Mutating a nanobody against an Omp19 domain protein

An exposed loop phenylalanine, with two methionines close by, marks this site on the alkaline proteinase inhibitor/outer membrane lipoprotein Omp19 domain-containing protein of Histidinibacterium lentulum. Beside it lie largely hydrophobic strands, edged by acidic residues.

Target: MAQPVAGAPPQGTAPAPASLQERLSGSRLDLREQGGDAEPMTMLLNADGTSQTSVAGLTLTARWQATGDQLCQTDVRFMGMPSDDPSPQCVRVAVSGDRITMTGPGSDGDPETMTGTITPL

Starting nanobody: QVQLQESGGGLVQAGGSLRLSCAASGSIKLPNVVTWYRQAPGKQREWVATMVVFLKNIYASSVEGRFTLSRDNAKNTVYLQMNSLKPEDTAVYYCNLRIRGVDYWGQGTQVTVSS

Predicted structure:
Amino acid sequence: MAQPVAGAPPQGTAPAPASLQERLSGSRLDLREQGGDAEPMTMLLNADGTSQTSVAGLTLTARWQATGDQLCQTDVRFMGMPSDDPSPQCVRVAVSGDRITMTGPGSDGDPETMTGTITPL
Amino acid sequence: QVQLQESGGGLVQAGGSLRLSCAASGSIKLPNVVTWYRQAPGKQREWVATMVVFLKNIYASSVEGRFTLSRDNAKNTVYLQMNSLKPEDTAVYYCNLRIRGVDYWGQGTQVTVSS
């Protein structure tokens, strides 16, 4: 008595993406520090592996990729000036629906946490 | 109102080190972007380094490998560690914080590197 479940719930509306990379590719992140005065931050994560971060009137570009629960960026540039440190800068990411939480060490190791939304580009 | 105080400048021999501090006062937490600039007499203000939360710090090519940014959120302070100083690093150093669309600058701290 097996019958196909007609009109089965859309499997793609729950946590459908197989990876963080797929979920974030071609997205815009709008982030704010919880409970602080930090400037809002916008990240564009393009499908071609490039990113753009806008904050406090500044624009930085980089290359991005996501592995597991980490979002990593390399080749960060500001006003055309690259870092000569090739190692990636990675932050931990948690996604729930269209909401995202990013947590990573600050420059001296103190944790920084920002939260916000994911929207398509 | 946010007030910025740069400190840590001084006279140092070439090859020496200094650590500059940029302390924000009041109830305002350090923002997620902090930039250092410098200005030598008769020259345009020059970008030195930028700290953006979640990204690698970015340095001008003239200081890359010698200068290091850090922050201490508990002290509401950003540091610029300057190693292997050269006479060409002589300048007044300024920090800049941007908070809610407003730029804040300190009065600057003089760094003089003798040969």

All structures and effects on binding here are computed from a predicted interface, not measured. Numbering runs sequentially along each chain. Mutations are always in the binder, and each design is made from and compared with the baseline, the best design so far.

Our model suggests that F54Y with I58P leaves recognition of the target about the same. In CDR2, Tyr54 keeps the phenylalanine's hydrophobic contacts and adds hydrogen bonds to the target backbone at Met102, Glu112 and Met114. Pro58 loses target Val76 and Met81, so gain and loss may cancel. Neither is kept.

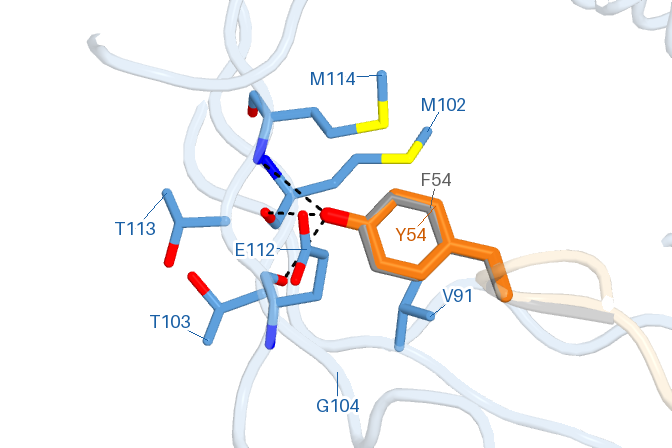
F54Y near target Met102, Glu112 and Met114, with the old side chain gray, the new one orange and target residues blue. Dashes in these pictures mark polar contacts in a single prediction; the discussion ignores those that don't recur across predictions.

I28S with V52W yields a binder predicted to grip more firmly. CDR1 position 28 hardly engages the target in either form. In CDR2, Val52 reaches only target Leu60, whereas Trp52 also covers Val55, Leu58 and Phe78. The broad ring on this hydrophobic patch is the likelier source of the gain. Both mutations enter the baseline.

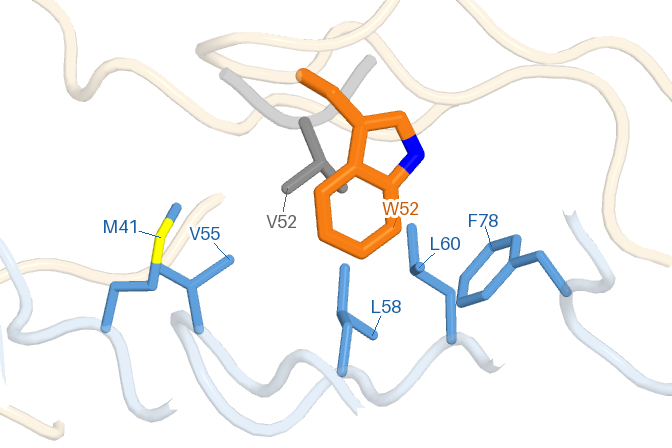
V52W with target Val55, Leu58, Leu60 and Phe78.

For V53G with L55W, the computed verdict is neutral for binding. Gly53 exchanges contact with target Glu112 for a backbone hydrogen bond to Ser107. Trp55 leaves target Leu60 and reaches Met41, Met43, Val91 and Met102, while binder Lys29 loses its salt bridge to target Glu33. The added hydrophobic contact brings no net gain, and the baseline stays.

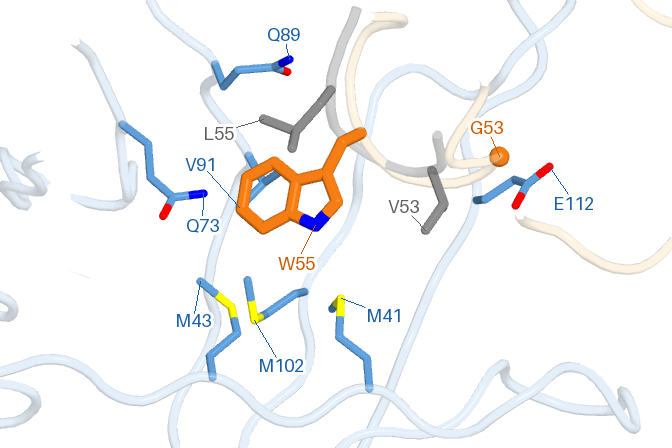
L55W and V53G with target Met41, Met43, Val91, Met102 and Glu112.

Following K56V and R100P, predicted binding is reduced. Lys56 and CDR3's Arg100 give up salt bridges to target Asp85 and Asp37. Proline has no backbone NH to donate, and the backbone hydrogen bonds from binder positions 100 and 101 to target Glu39 disappear. Val56's new contacts with target Val76 and Ser83 apparently cannot compensate.

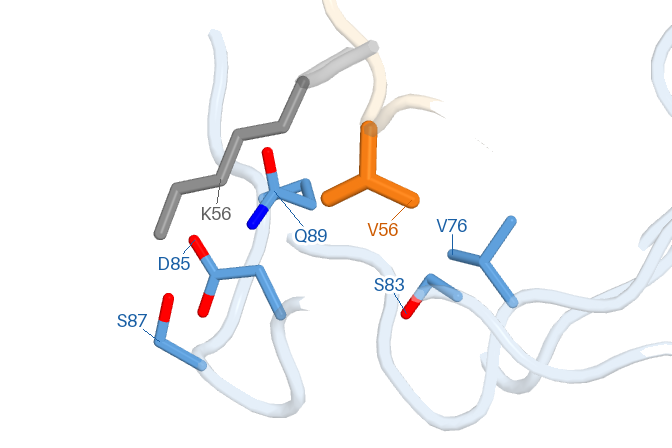
K56V with target Val76, Ser83, Asp85 and Gln89.

R98Y and I99L in CDR3 are predicted to disfavor binding. Tyr98 keeps target Ala56 but loses Glu39, while Leu99 gains Asp37 and Ala38. Removing a positive charge beside an acidic loop is a plausible cost, though the pair cannot be separated here.

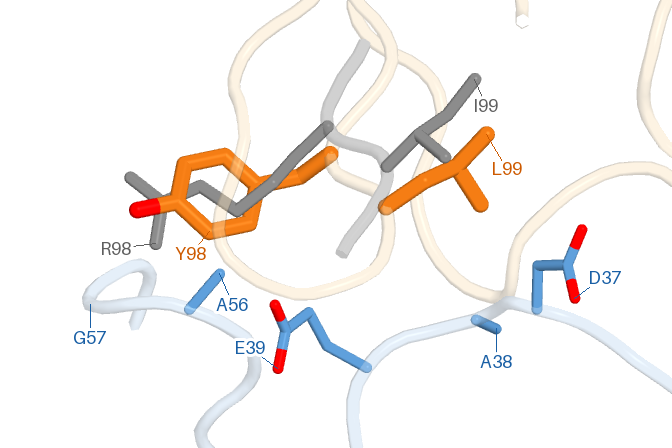
R98Y and I99L with target Asp37, Ala38, Glu39 and Ala56.

The N32Q, T50M variant has lower predicted affinity. Gln32 reaches target Ala38 and the Glu39 backbone, where Asn32 has no steady contact. Met50 touches target Phe78 as threonine does, but binder Trp52 and Ile58 both lose that ring, which suggests crowding by the longer side chain.

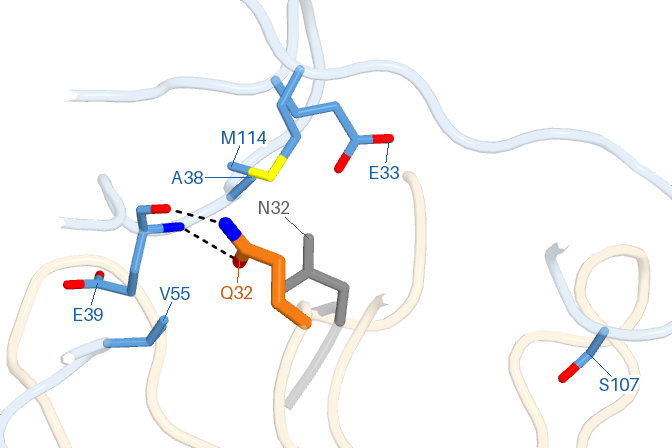
N32Q with target Ala38 and Glu39.

Our model suggests that L55W, K56G and R98K together enhance recognition. Trp55 reaches target Met41, Met43, Gln73, Val91 and Met102, this time also holding Leu60. Gly56 gives up the salt bridge to target Asp85, and Lys98 preserves arginine's charge and contacts. Since L55W brought no gain alongside V53G, glycine at 56 may help the loop seat the ring. All three join the baseline.

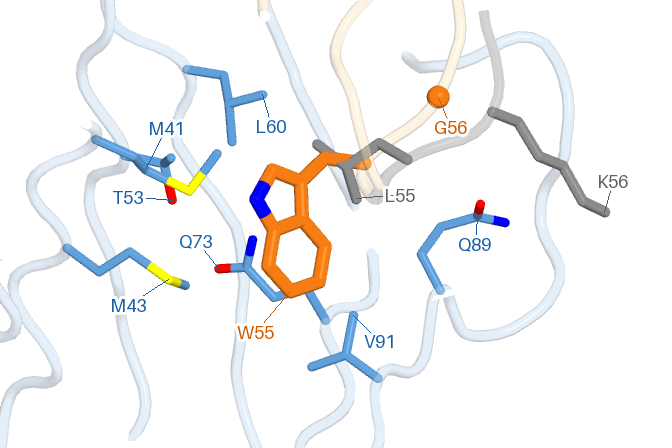
L55W and K56G with target Met41, Met43, Leu60 and Gln89.

W52R with W55Q yields a binder expected to grip far less firmly. Arg52 keeps only target Leu60 from its patch and hydrogen bonds to Gln89, Gln55 merely grazes the surface, and the binder shifts position. Polar side chains seem poor substitutes for rings on these hydrophobic strands.

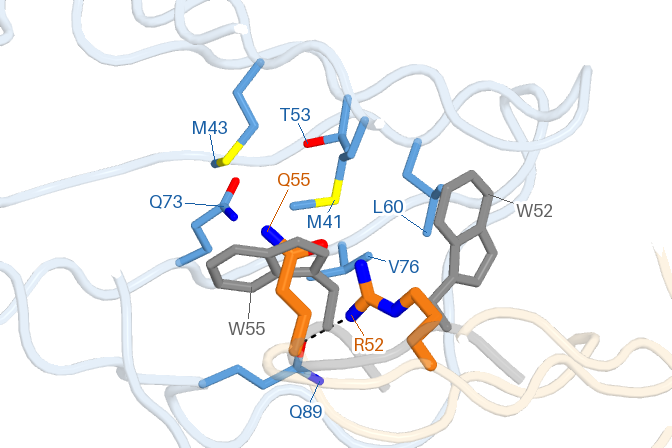
W55Q and W52R with target Met41, Met43, Leu60 and Gln89.

For N32R, G56R and Y59I, the computed verdict is strongly destabilizing. Arg32 trades a hydrogen bond to the target's Glu39 backbone for salt bridges to Glu33 and Glu112. Arg56 pairs with target Asp85, and Ile59 still touches Asp84. Meanwhile, binder Trp52 loses target Thr53 and Trp55 loses Met41, so the new charges may come at the expense of ring packing.

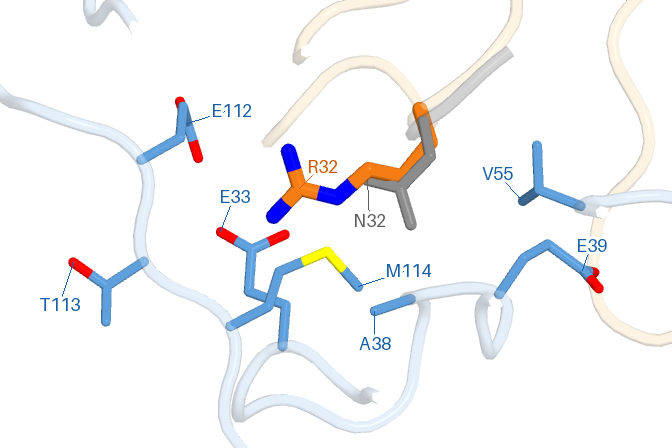
N32R with target Glu33, Glu39 and Glu112.

Following G56S and Y59F, modelled binding is reduced. Ser56 gains a hydrogen bond to target Ser83, while Phe59, lacking the hydroxyl, leaves Asp84. The tryptophans again lose target Thr53 and Met41, hinting that even a small side chain at 56 disturbs them, although Y59F could contribute.

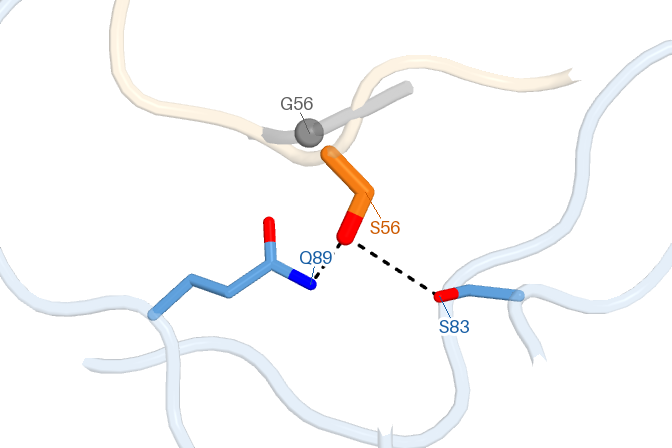
G56S with target Ser83 and Gln89.

F54L and Y59I in CDR2 are predicted to disfavor binding. Leu54 keeps target Val91 and gains Pro105 but loses the rest of the phenylalanine's contacts, including Met102 and Met114. Ile59 leaves target Asp84. Both smaller side chains cover less surface, which may explain the decline.

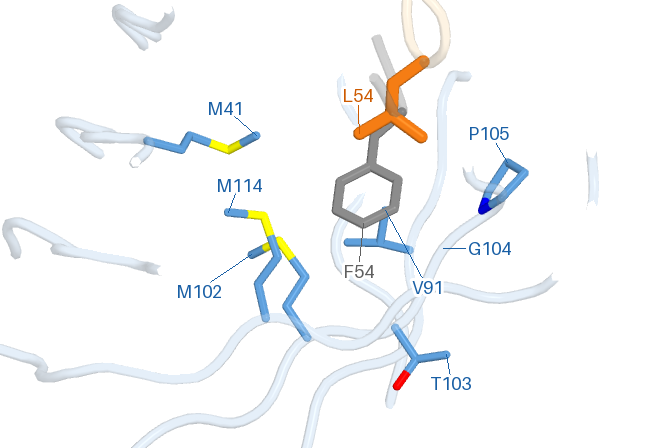
F54L with target Val91, Met102, Pro105 and Met114.

The W55T, I58F, Y59H variant has lower predicted affinity. Thr55 retains only target Leu60. Phe58 spreads onto target Leu60, Val76 and Arg77, and His59 hydrogen bonds to Asp84, but these additions apparently cannot replace the tryptophan's reach to the methionines.

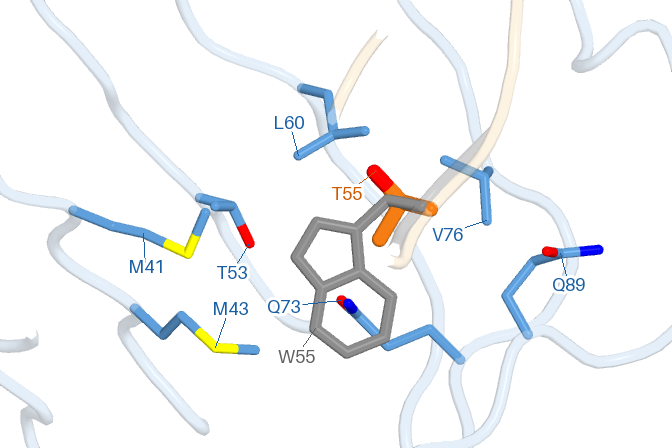
W55T with target Met41, Met43 and Leu60.

Our model suggests that W52V with W55L, restoring both starting residues, hinders recognition. Val52 shrinks back to target Leu60 alone, and Leu55 loses Met41, Met43, Val91 and Met102. Both remain hydrophobic, so size and shape evidently matter in at least one of these positions.

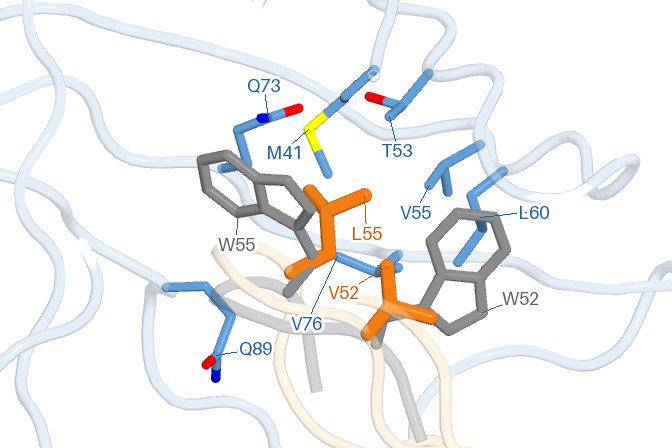
W55L and W52V with target Met41, Val55 and Leu60.

K29Y, G56R and I99W yield a binder predicted to grip far less firmly. Tyr29 touches target Ala38 but forfeits salt bridges to Glu33 and Glu112, and Trp99 only brushes the Asp37 loop. Arg56 again pairs with target Asp85 while both CDR2 tryptophans lose contacts. Any of the three could be responsible, but both designs with Arg56 fare badly.

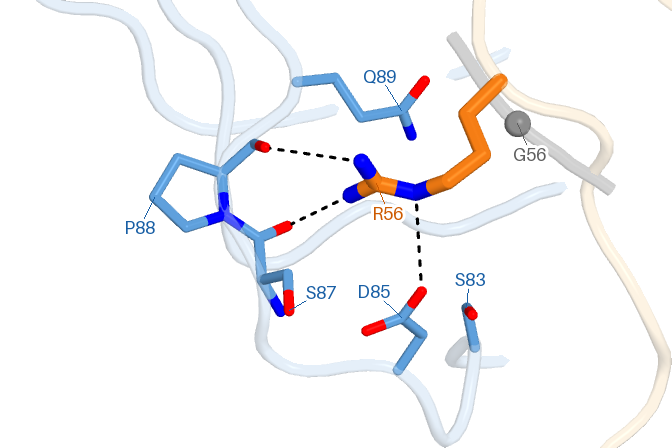
G56R with target Asp85, Ser87, Pro88 and Gln89.

For T35L with T50L, the computed verdict is strongly destabilizing. Leu35 makes fuller contact with target Leu58, and Leu50 keeps Phe78. However, binder Trp52 loses target Leu58 and binder Val33 loses target Val55, suggesting that the added bulk displaces neighbors.

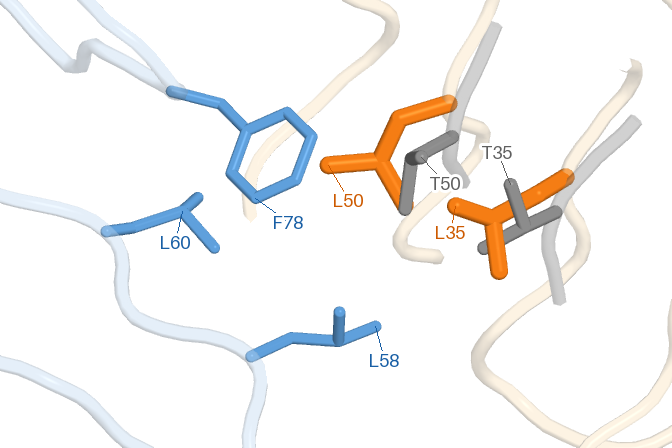
T50L and T35L with target Leu58, Leu60 and Phe78.

Following T35L and V53H, predicted binding is essentially unaltered. Leu35 meets target Leu58 and Phe78. His53 adds a hydrogen bond to target Glu112, while binder Lys29 loses its salt bridge there. Leu35 is tolerated here, which points to T50L, or the two leucines together, as the previous design's problem. Neither mutation is kept.

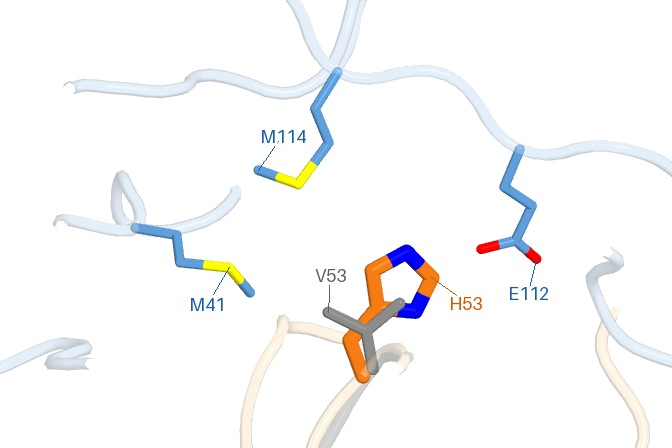
V53H with target Met41, Glu112 and Met114.

N57D in CDR2 and R100T in CDR3 have a roughly neutral predicted influence on binding. Asp57 loses a backbone hydrogen bond to target Asp84. Thr100 loses the salt bridge to target Asp37 but, unlike proline, keeps the backbone bond to Glu39, which may matter more than the charge. The baseline stays.

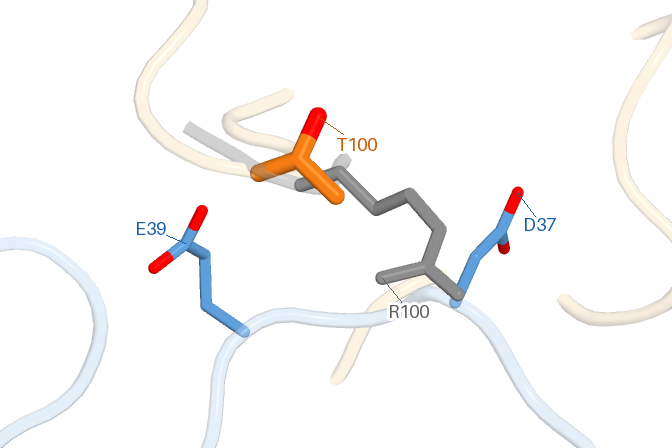
R100T with target Asp37 and Glu39.

The V53G, I99L variant has higher predicted affinity. Gly53 gives up target Glu112, and Leu99 touches Asp37 as isoleucine does. In CDR1, Pro31 gains target Ala38, and Asn32 moves its hydrogen bonding from target Glu39 to Glu33. The mutated residues' own contacts do not explain the gain, and each mutation appeared earlier in a design that did not improve. Both are kept.

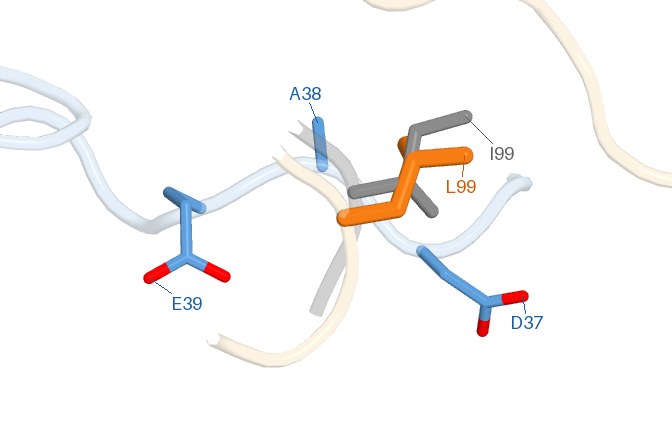
I99L with target Asp37, Ala38 and Glu39.

This design is the best overall, carrying I28S, V52W, V53G, L55W, K56G, R98K and I99L. Its interface is modelled with confidence, and its predicted binding is far better than the start's.

Final nanobody: QVQLQESGGGLVQAGGSLRLSCAASGSSKLPNVVTWYRQAPGKQREWVATMWGFWGNIYASSVEGRFTLSRDNAKNTVYLQMNSLKPEDTAVYYCNLKLRGVDYWGQGTQVTVSS

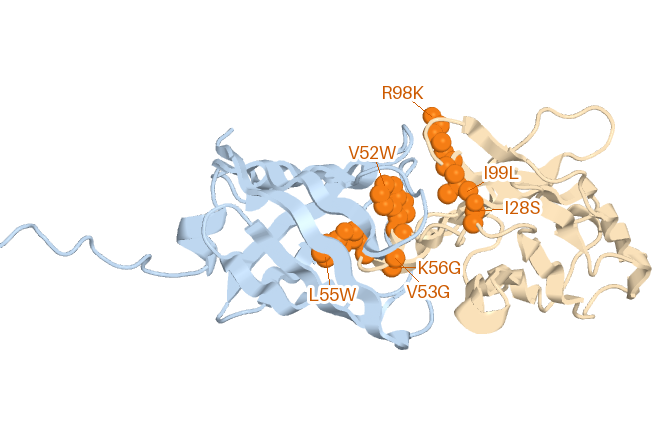
The final complex, with the target pale blue, the binder pale orange and side chains that differ from the start as orange spheres.

The predictions favor large aromatic side chains in CDR2. Binder Trp52 covers target Val55, Leu58, Leu60 and Phe78, Trp55 reaches Met41, Met43 and Val91, and Phe54 lies against Met102 and Met114. Binder Trp47, Thr50 and Ile58 surround target Phe78. Around this core, the favored designs have glycine at 56, a small threonine at 50 and tyrosine at 59 against target Asp84. At the acidic edge, they have Lys29 beside target Glu33, a positive residue at 98, and a backbone at 100 and 101 that can hydrogen bond to target Glu39.

The predictions argue against smaller or polar replacements for the rings, extra bulk at 50, arginine at 56 and proline at 100, though each was tried only alongside other mutations. Added salt bridges and hydrogen bonds do not appear to repay lost aromatic packing.